A minibinder against a Cryptobacteroides lipocalin family protein

The surface that the binder covered had two neighbouring parts: a set of strands lined with aromatic and aliphatic side chains, and the more polar loops beside them. The target was a lipocalin family protein from Cryptobacteroides, and the binder was an 85-residue miniprotein. No experiment stands behind the structures or binding outcomes described here; all are computed predictions.

Target sequence: MKKILKSVFAALLASVALSSCTEDGPETVSYLPVTANNISGTWQLSEWLGKPVPAGSYVYMDIVRRDTEFTLYYNLETFSPYVRTGIYSVDEETGVISGRYDHYAGDWTHSYTVSELTRDRMVWTAVDDPQDVSVYVRVDSVPEDIKGTDTPDEGGDAGAGDTAE

Starting binder sequence: MDYRVRARVRLDGPPAPGSRPPRLAVPRPPMMPPLRVDLDVDDDGEAEAEFILRNPPAFDPANPRRLRYEEGGRLTALEAEAEPL

Here is the predicted structure of the unmutated complex.
């Protein structure tokens, strides 16, 4: 059996990193302009539709300013992990981001208004569905074991895992 | 926790000939491709679909995810229910 370092460490680290960052901030938060520079980096989905991402699932997003590329890593609502890549565009006057996949379905189903952007947090709201609200939190990087996970060749064509069958 | 979702769709009559194939879209978090389920709409304008959601975010089986009808015909009813697997 491979040594299994207690996942308690990871859970405790997430908990411990917590309160100092959020409690001691100024009462007046100045939001950053929505630009490719300010949204670039690695983000983890914290909430969707006002609910937390359930244990055992993840969504990570790498946003690259140069060449305006994204990489999305997820296993949420799937039986297999997936990686999706493509390009994005930000309208800096409206704060709206849109994008297109490299290998299948064309454009994203929605464009999103990015709001409440700070160094560590942003909110995406689908332009055509105001109830479709997501909260992303910045992380240092996508975990290496997630980056190294093989994905099915037909994941894109098949959509989500179990539903493709 | 995984859930089986059953959805029922009713249109105002059958889809017009030559309309795009009717589908039910399951919304997903941003940038994730949506799940689409083909519908076989009968002559009365009715269809059913069944699919599985794996470990959905904070899912409430009494109020399943809002589903969207795509393409063809005028939607008059969309109902869904879910049960754990």
């Amino acid at each position: 059996m491979k040594k299994i370092l207690k996942s308690v460490f990871a859970a405790l680290l997430a908990s411990v990193a917590l309160s100092s960052c959020t409690e001691d901030g100024p009462e007046t938060v100045s939001y950053l302009p929505v630009t490719a520079n300010n949204i670039s980096g690695t983000w983890q989905l914290s909430e969707w539709l006002g609910k937390p991402v359930p244990a055992g699932s993840y969504v990570y997003m790498d946003i690259v300013r140069r060449d305006t590329e994204f990489t999305l890593y997820y296993n949420l609502e799937t039986f297999s992990p997936y990686v999706r890549t493509g390009i994005y565009s930000v309208d800096e006057e409206t704060g709206v981001i849109s994008g297109r996949y490299d290998h299948y379905a064309g454009d994203w189903t929605h464009s999103y208004t990015v709001s409440e952007l700070t160094r560590d947090r942003m909110v995406w709201t689908a332009v055509d569905d105001p109830q479709d609200v997501s909260v992303y939190v910045r992380v240092d990087s996508v975990p290496e074991d997630i980056k190294g996970t093989d994905t099915p060749d037909e994941g894109g064509d098949a959509g989500a895992g179990d539903t493709a069958e | 926790m995984d859930y089986r979702v059953r959805a029922r769709v009713r249109l105002d009559g059958p889809p017009a000939p030559g309309s795009r194939p009717p589908r039910l879209a399951v919304p997903r978090p941003p940038m994730m491709p949506p799940l689409r389920v083909d519908l076989d709409v009968d002559d009365d304008g009715e269809a059913e679909a069944e699919f599985i959601l794996r470990n959905p975010p904070a899912f409430d089986p009494a109020n399943p995810r809002r589903l969207r009808y795509e393409e063809g015909g005028r939607l008059t009813a969309l109902e869904a229910e879910a049960e754990p697997l």

At the start, the binder loop running from Arg28 to Pro33 lay against the target's strands, with Met31 reaching among target Met61, Phe70, Leu72, Trp108 and Trp124. A second binder segment, Arg54 to Ala58, met the target loops that carry Pro54 to Ser57 and Leu76 to Phe79. Each round made substitutions in the running best, initially the starting design, and was judged against it.

Round 1 made Pro30Ala, and its predicted effect was to strengthen binding. Binder Pro30 had rested against target Tyr112, Trp124 and Ser134. Alanine stayed in contact with the aromatic rings and added backbone hydrogen bonds to target Ser134 and Tyr136, while the backbone of binder Met31 gained one to target Tyr112. Proline has no amide hydrogen and restricts the chain, so replacing it plausibly let the backbone reach these polar groups. This design became the running best.

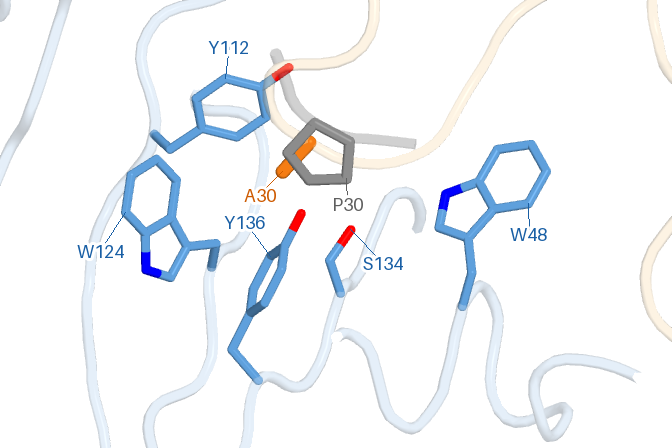
Pro30Ala near target Tyr112, Trp124, Ser134 and Tyr136, with the old side chain in gray, the new one in orange and target residues in blue. The close-ups each come from a single predicted structure, whose polar contacts are dashed; a bond that most other predictions lack is treated as absent in the text.

In round 2, Pro29Gly+Leu53Ile was predicted to be unfavorable for binding. Binder Pro29 had nestled against target Leu45, Trp48 and Leu76, whereas glycine only grazed Trp48, Tyr112 and Asp132. Ile53 made closer contact with target Glu77 than leucine had, but binder Ala30 left Tyr112 and Trp124, and Arg28 lost its salt bridge to Glu77. Removing a rigid, nonpolar ring from a hydrophobic patch is a likely cause, although the two substitutions were not separated.

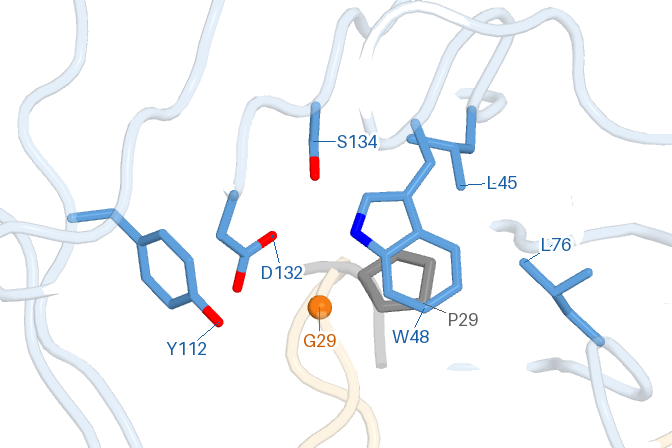
Pro29Gly with target Leu45, Trp48, Leu76 and Tyr112.

Round 3 brought Pro57Glu+Leu85Phe, which, per the model, probably impaired recognition of the target. Binder Pro57 had sat against target Pro54, Leu76 and Glu77; glutamate kept only a faint contact with Pro54, and the binder shifted. Position 85 had no lasting target contact with either side chain. That points to position 57, where a carboxylate would be a poor match for a mostly nonpolar niche bordered by another glutamate.

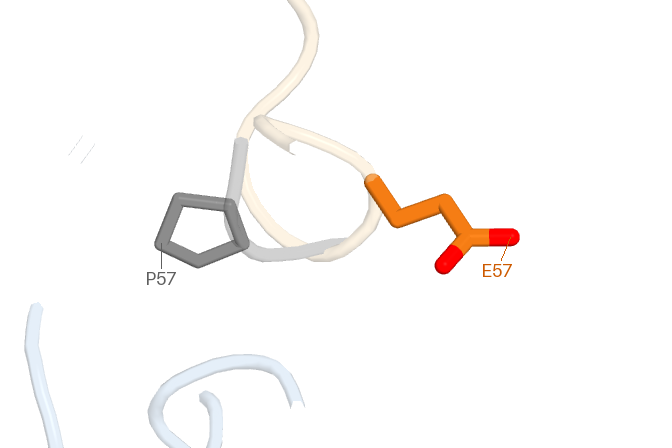
Pro57Glu, with the old binder superimposed on the new pose and no target residue near enough to draw.

Round 4 made Leu35Val+Leu53Ala, and what this did to predicted binding was weaken it greatly. The model could no longer place the binder reliably. Binder Leu35 had touched Ala160 in the target's probably flexible C-terminal tail, and Leu53 had only brushed target Glu77, so the lost contacts explain little. Both leucines lay in binder strands, and shrinking them may have undermined the structure supporting the loops.

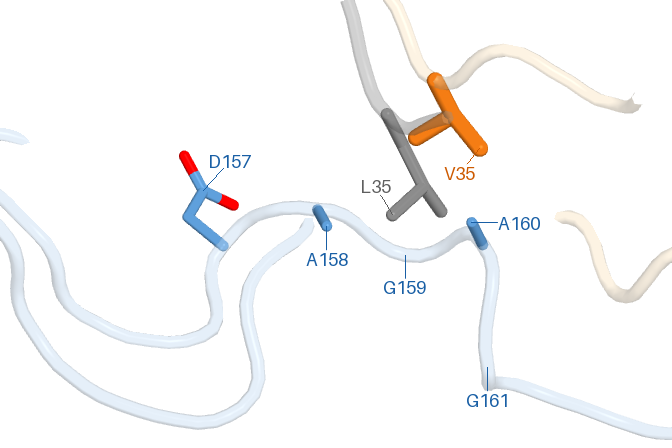
Leu35Val beside the target stretch from Asp157 to Gly161.

In round 5, Arg28Tyr+Pro56Gly was computed to be highly unfavorable for binding. No dependable complex emerged. Binder Arg28 had formed salt bridges with target Glu77 and Asp157, and Pro56 had also leaned on Glu77. Tyrosine removes the positive charge and glycine loosens the backbone, so either substitution could have disturbed the hold on this target loop.

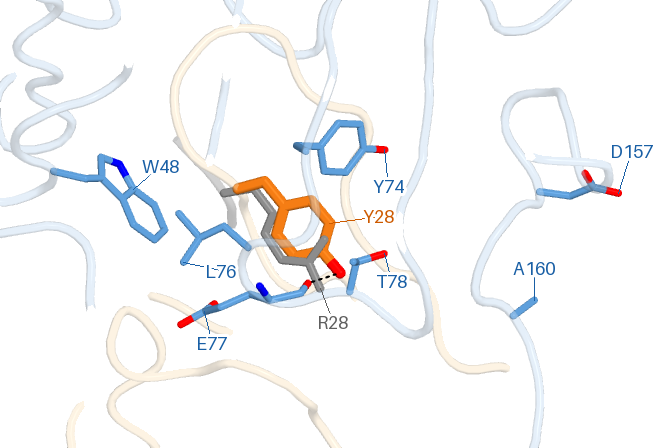
Arg28Tyr with target Trp48, Leu76, Glu77 and Asp157.

Round 6 tried Pro56Lys, which the model suggested would severely impair recognition of the target. A lysine near target Glu77 might look like a chance for a salt bridge, but it made no sustained target contact where proline had touched that glutamate. The binder moved, Arg28 lost its own salt bridge to Glu77, and Pro29 left target Leu45. Proline's value here probably lay in shaping the loop, which a flexible side chain cannot do.

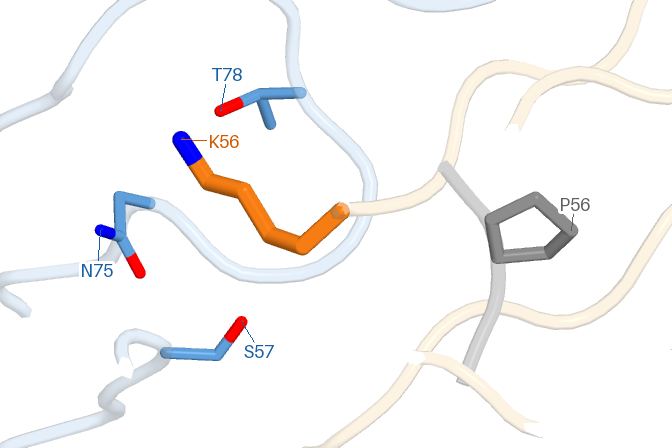
Pro56Lys near target Ser57, Asn75 and Thr78, with the old binder superimposed on the new pose.

Round 7 combined Leu53Ile+Asn55Leu, and the predicted effect was to weaken binding sharply. The binder's position became uncertain. Its Asn55 had lain against target Pro54 and hydrogen bonded to Ser57 and the backbone of Ala55. Leucine is similar in size but has no polar side-chain atoms for those bonds. Ile53 had still allowed a complex in round 2, which makes Asn55Leu the stronger suspect without isolating it.

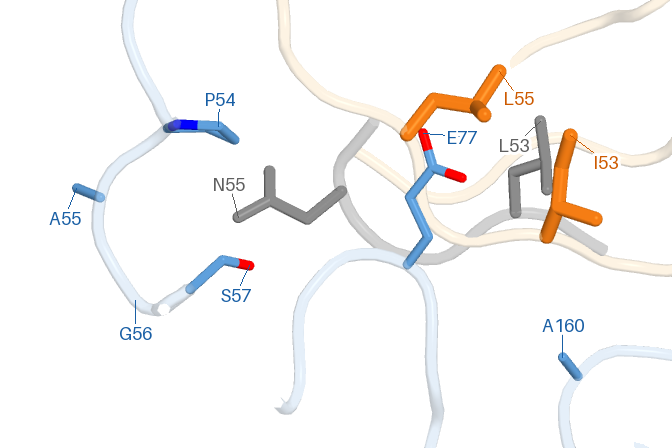
Asn55Leu and Leu53Ile near target Pro54, Ala55, Ser57 and Glu77, with the variant superimposed on the earlier design's pose.

In round 8, Pro56Val was strongly unfavorable for predicted binding. Where proline had met target Glu77, valine gave no trustworthy binding arrangement at all. Valine is nonpolar and close to proline in size, so those properties were evidently not enough. Together with the lysine result, this suggested that the ring's constraint on the binder backbone was what mattered.

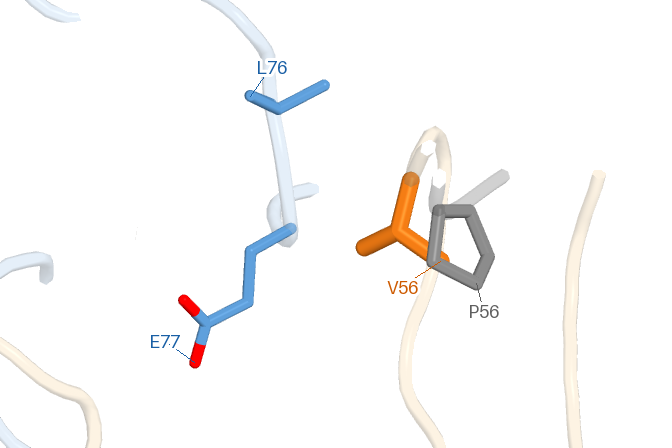
Pro56Val beside target Leu76 and Glu77.

Round 9 made Arg54Asn, which, according to the model, probably impaired recognition of the target. At this binder strand position, asparagine kept the backbone-to-backbone hydrogen bond with target Glu77 and still touched Glu77, Thr78 and Phe79. It lost the hydrogen bond that arginine had made to the backbone of Thr78. That loss may have contributed, as may the smaller surface that a short side chain offers to Phe79.

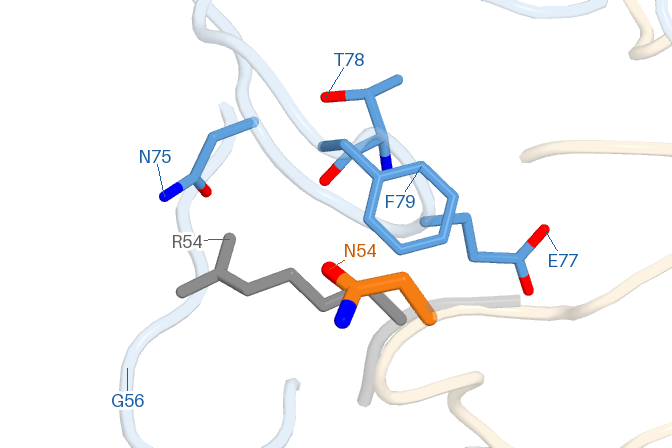
Arg54Asn with target Glu77, Thr78 and Phe79.

Round 10 made Asp38Pro+Arg54Tyr, and what this did to modelled binding was strengthen it. Binder Tyr54 kept the backbone pairing with target Glu77 and the contacts with Glu77, Thr78 and Phe79. Like asparagine, it lacked the hydrogen bond to Thr78, so that bond was not essential; a broad ring may simply cover this patch well. Binder Pro38 touched Asp162 in the target's tail, where the aspartate it replaced had made no lasting contact, and credit cannot be divided between the substitutions.

The other binding loop also resettled. Binder Pro29 traded target Leu45 for Glu77, Ala30 exchanged packing against Tyr112 for a backbone hydrogen bond to it, Met31 came against Tyr112, and Arg28 lost its salt bridge to Glu77. Both substitutions joined Ala30 in the running best.

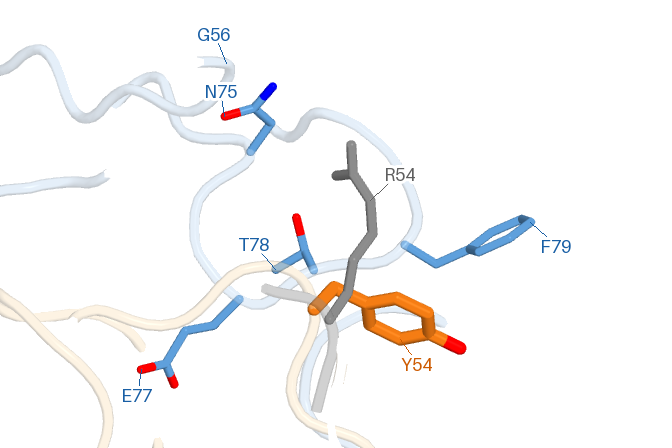
Arg54Tyr with target Glu77, Thr78 and Phe79.

In round 11, Met31Lys was predicted to be very unfavorable for binding. The model found no convincing complex. Binder Met31 had filled a pocket formed by target Met61, Leu72, Trp108, Tyr112 and Trp124, with its backbone hydrogen bonded to Tyr101. Lysine is also long and flexible, but burying its charge among these side chains would probably cost too much lost hydration.

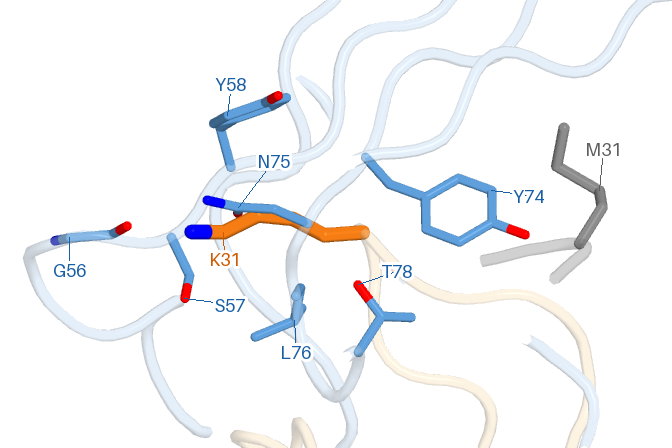
Met31Lys near target Tyr58, Tyr74 and Leu76, with the variant superimposed on the earlier design's pose.

Round 12 introduced Pro27Tyr+Pro56Asn, which, per the model, probably did serious harm to recognition of the target. Binder Tyr27 reached target Thr109 and His110, where proline had only skimmed Trp48, and Asn56 still touched Glu77. However, binder Asn55 lost its contact with target Pro54 and its hydrogen bond to Ala55, and Tyr54 no longer packed against Glu77. A new salt bridge from binder Arg65 to target Asp129 did not compensate. The disturbed neighbours fit a shaping role for Pro56, though Tyr27 may share the responsibility.

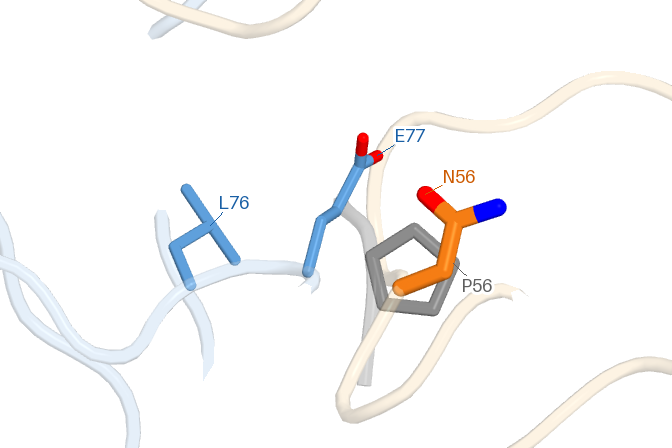
Pro56Asn beside target Leu76 and Glu77.

Round 13 made Met31Arg+Leu35Val, and the computed effect was to weaken binding drastically. The binder could not be positioned with any certainty. Arginine asked the hydrophobic pocket around binder Met31 to accept a bulky charged group, probably the same difficulty that lysine had met. Valine also shortened binder Leu35, which had touched target Ala158, so the result cannot be assigned to arginine alone.

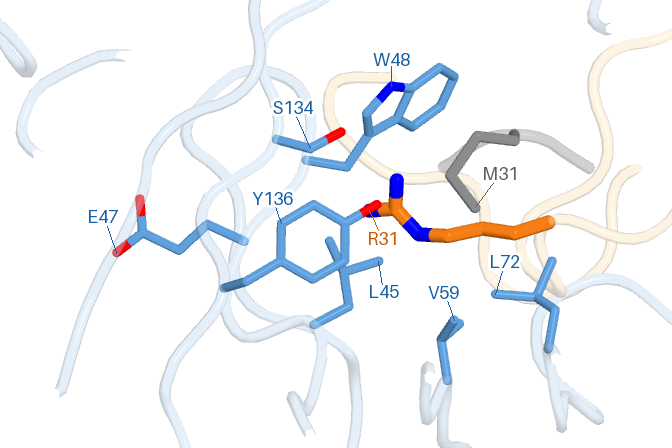
Met31Arg near target Leu45, Trp48, Val59 and Leu72, with the variant superimposed on the earlier design's pose.

In round 14, Arg23Trp+Arg66Gln was unfavorable for binding in the prediction. The binder's Arg23 and Arg66 had made only glancing contacts, with target Thr163 and Gln131 respectively, and neither replacement held on to the target. The binder shifted: Arg28 regained its salt bridge to target Glu77, but Ala30 lost its hydrogen bond to Tyr112 and Met31 lost contact with that ring. The local contacts do not explain the shift, although removing positive charge opposite an acidic target may have played a part.

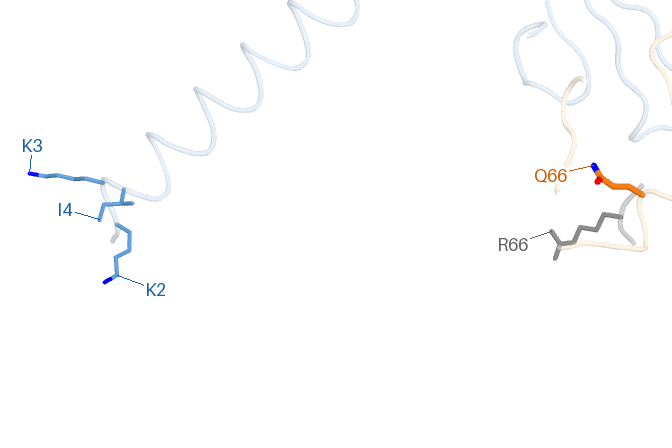
Arg66Gln with target Lys2, Lys3 and Ile4.

Round 15 made Pro21Arg+Arg28His, which, per the model, probably enhanced recognition of the target. Binder Arg28 had been engaged with Asp157 in the target's tail, through a salt bridge and a backbone hydrogen bond. Histidine instead lay against target Glu77 and hydrogen bonded to it, plausibly a better anchor than a mobile tail. Position 21 had no persistent target contact before or after, though an indirect contribution from its new charge cannot be excluded. Both substitutions were carried into the running best.

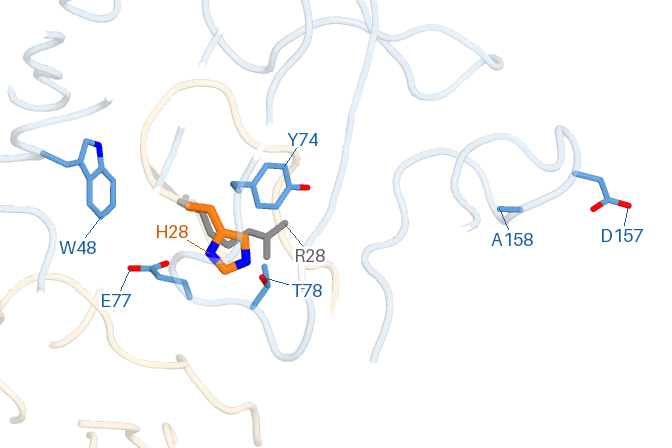
Arg28His with target Trp48, Glu77, Thr78 and Asp157.

Round 16 made His28Arg+Tyr54Arg, and what this did to predicted binding was weaken it. The restored binder Arg28 formed salt bridges with target Glu77 and Asp162 and a hydrogen bond to the backbone of Leu76, while Arg54 kept the same partners as tyrosine. Yet the binder moved, losing the Ala30 hydrogen bond and the Met31 contact with target Tyr112. Because Arg21 and Pro38 remained, the comparison supported His28 and Tyr54 as a pair, and showed that added salt bridges need not improve a design.

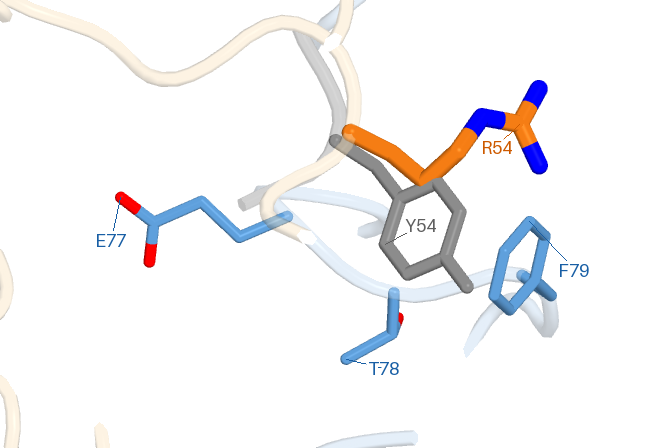
Tyr54Arg with target Glu77, Thr78 and Phe79.

In round 17, Pro29Leu+Tyr54Lys was expected, from the model, to be deeply unfavorable for binding. It yielded no reliable placement of the binder. Binder Pro29 had fitted against target Trp48, Leu76 and Glu77, and Tyr54 had covered Glu77, Thr78 and Phe79. Leucine keeps the nonpolar character but gives up proline's rigidity, while lysine gives up a flat aromatic face, and either change could have been responsible.

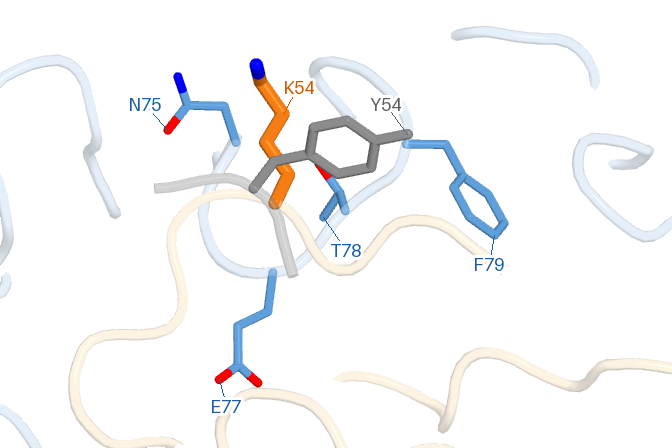
Tyr54Lys with target Asn75, Glu77, Thr78 and Phe79.

Round 18 made His28Asn, which the model indicated would greatly impair recognition of the target. Binder His28 had both pressed against target Glu77 and hydrogen bonded to it, whereas asparagine only skirted Glu77 and Trp48. New contacts from binder Ala58 to target Leu49 and Lys51 did not make up the difference. Asparagine can donate a hydrogen bond, so histidine's advantage probably came from the reach and shape of its ring.

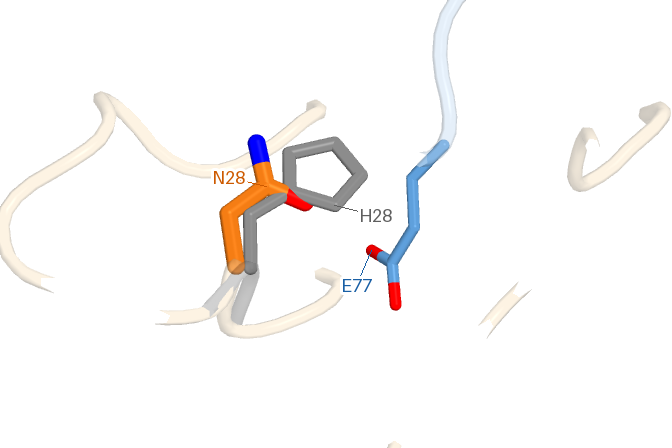
His28Asn beside target Glu77.

The best design overall was the one from round 15, carrying Pro21Arg+Arg28His+Pro30Ala+Asp38Pro+Arg54Tyr. Its predicted binding was far better than that of the starting design, and its interface was modelled with confidence.

Final binder sequence: MDYRVRARVRLDGPPAPGSRRPRLAVPHPAMMPPLRVPLDVDDDGEAEAEFILYNPPAFDPANPRRLRYEEGGRLTALEAEAEPL

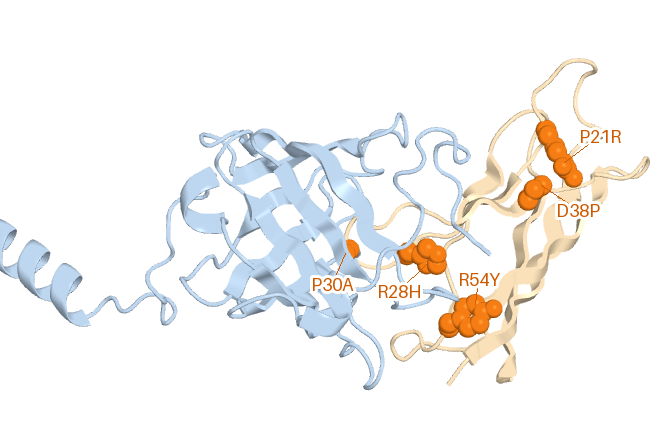
The whole final complex, with the target in pale blue, the binder in pale orange and side chains that differ from the start as orange spheres.

For the target's hydrophobic pocket, the predictions favored methionine at binder position 31, flanked by an alanine at 30 whose backbone could hydrogen bond to target Tyr112. Binder Pro29 lay against target Trp48 and Leu76, while Met32 and Pro33 covered target Tyr74 and Tyr101, although those last two binder positions were never varied.

Around target Glu77, the predictions favored histidine at binder position 28 and tyrosine at 54, with the latter's backbone paired to the target loop. They also favored keeping a polar Asn55 for target Ala55 and Ser57, and the rigid Pro56 and Pro57. At the edge, binder Arg65 and Arg66 made salt bridges with target Glu77 and Asp129. The changes to avoid, on these predictions, were a positive charge at binder position 31, a small amide at 28 or 54, and any of the tested replacements for Pro56. Paired substitutions also argued, less directly, against replacing Pro29, Asn55 or Pro57 and against shrinking the strand leucines at 35 and 53.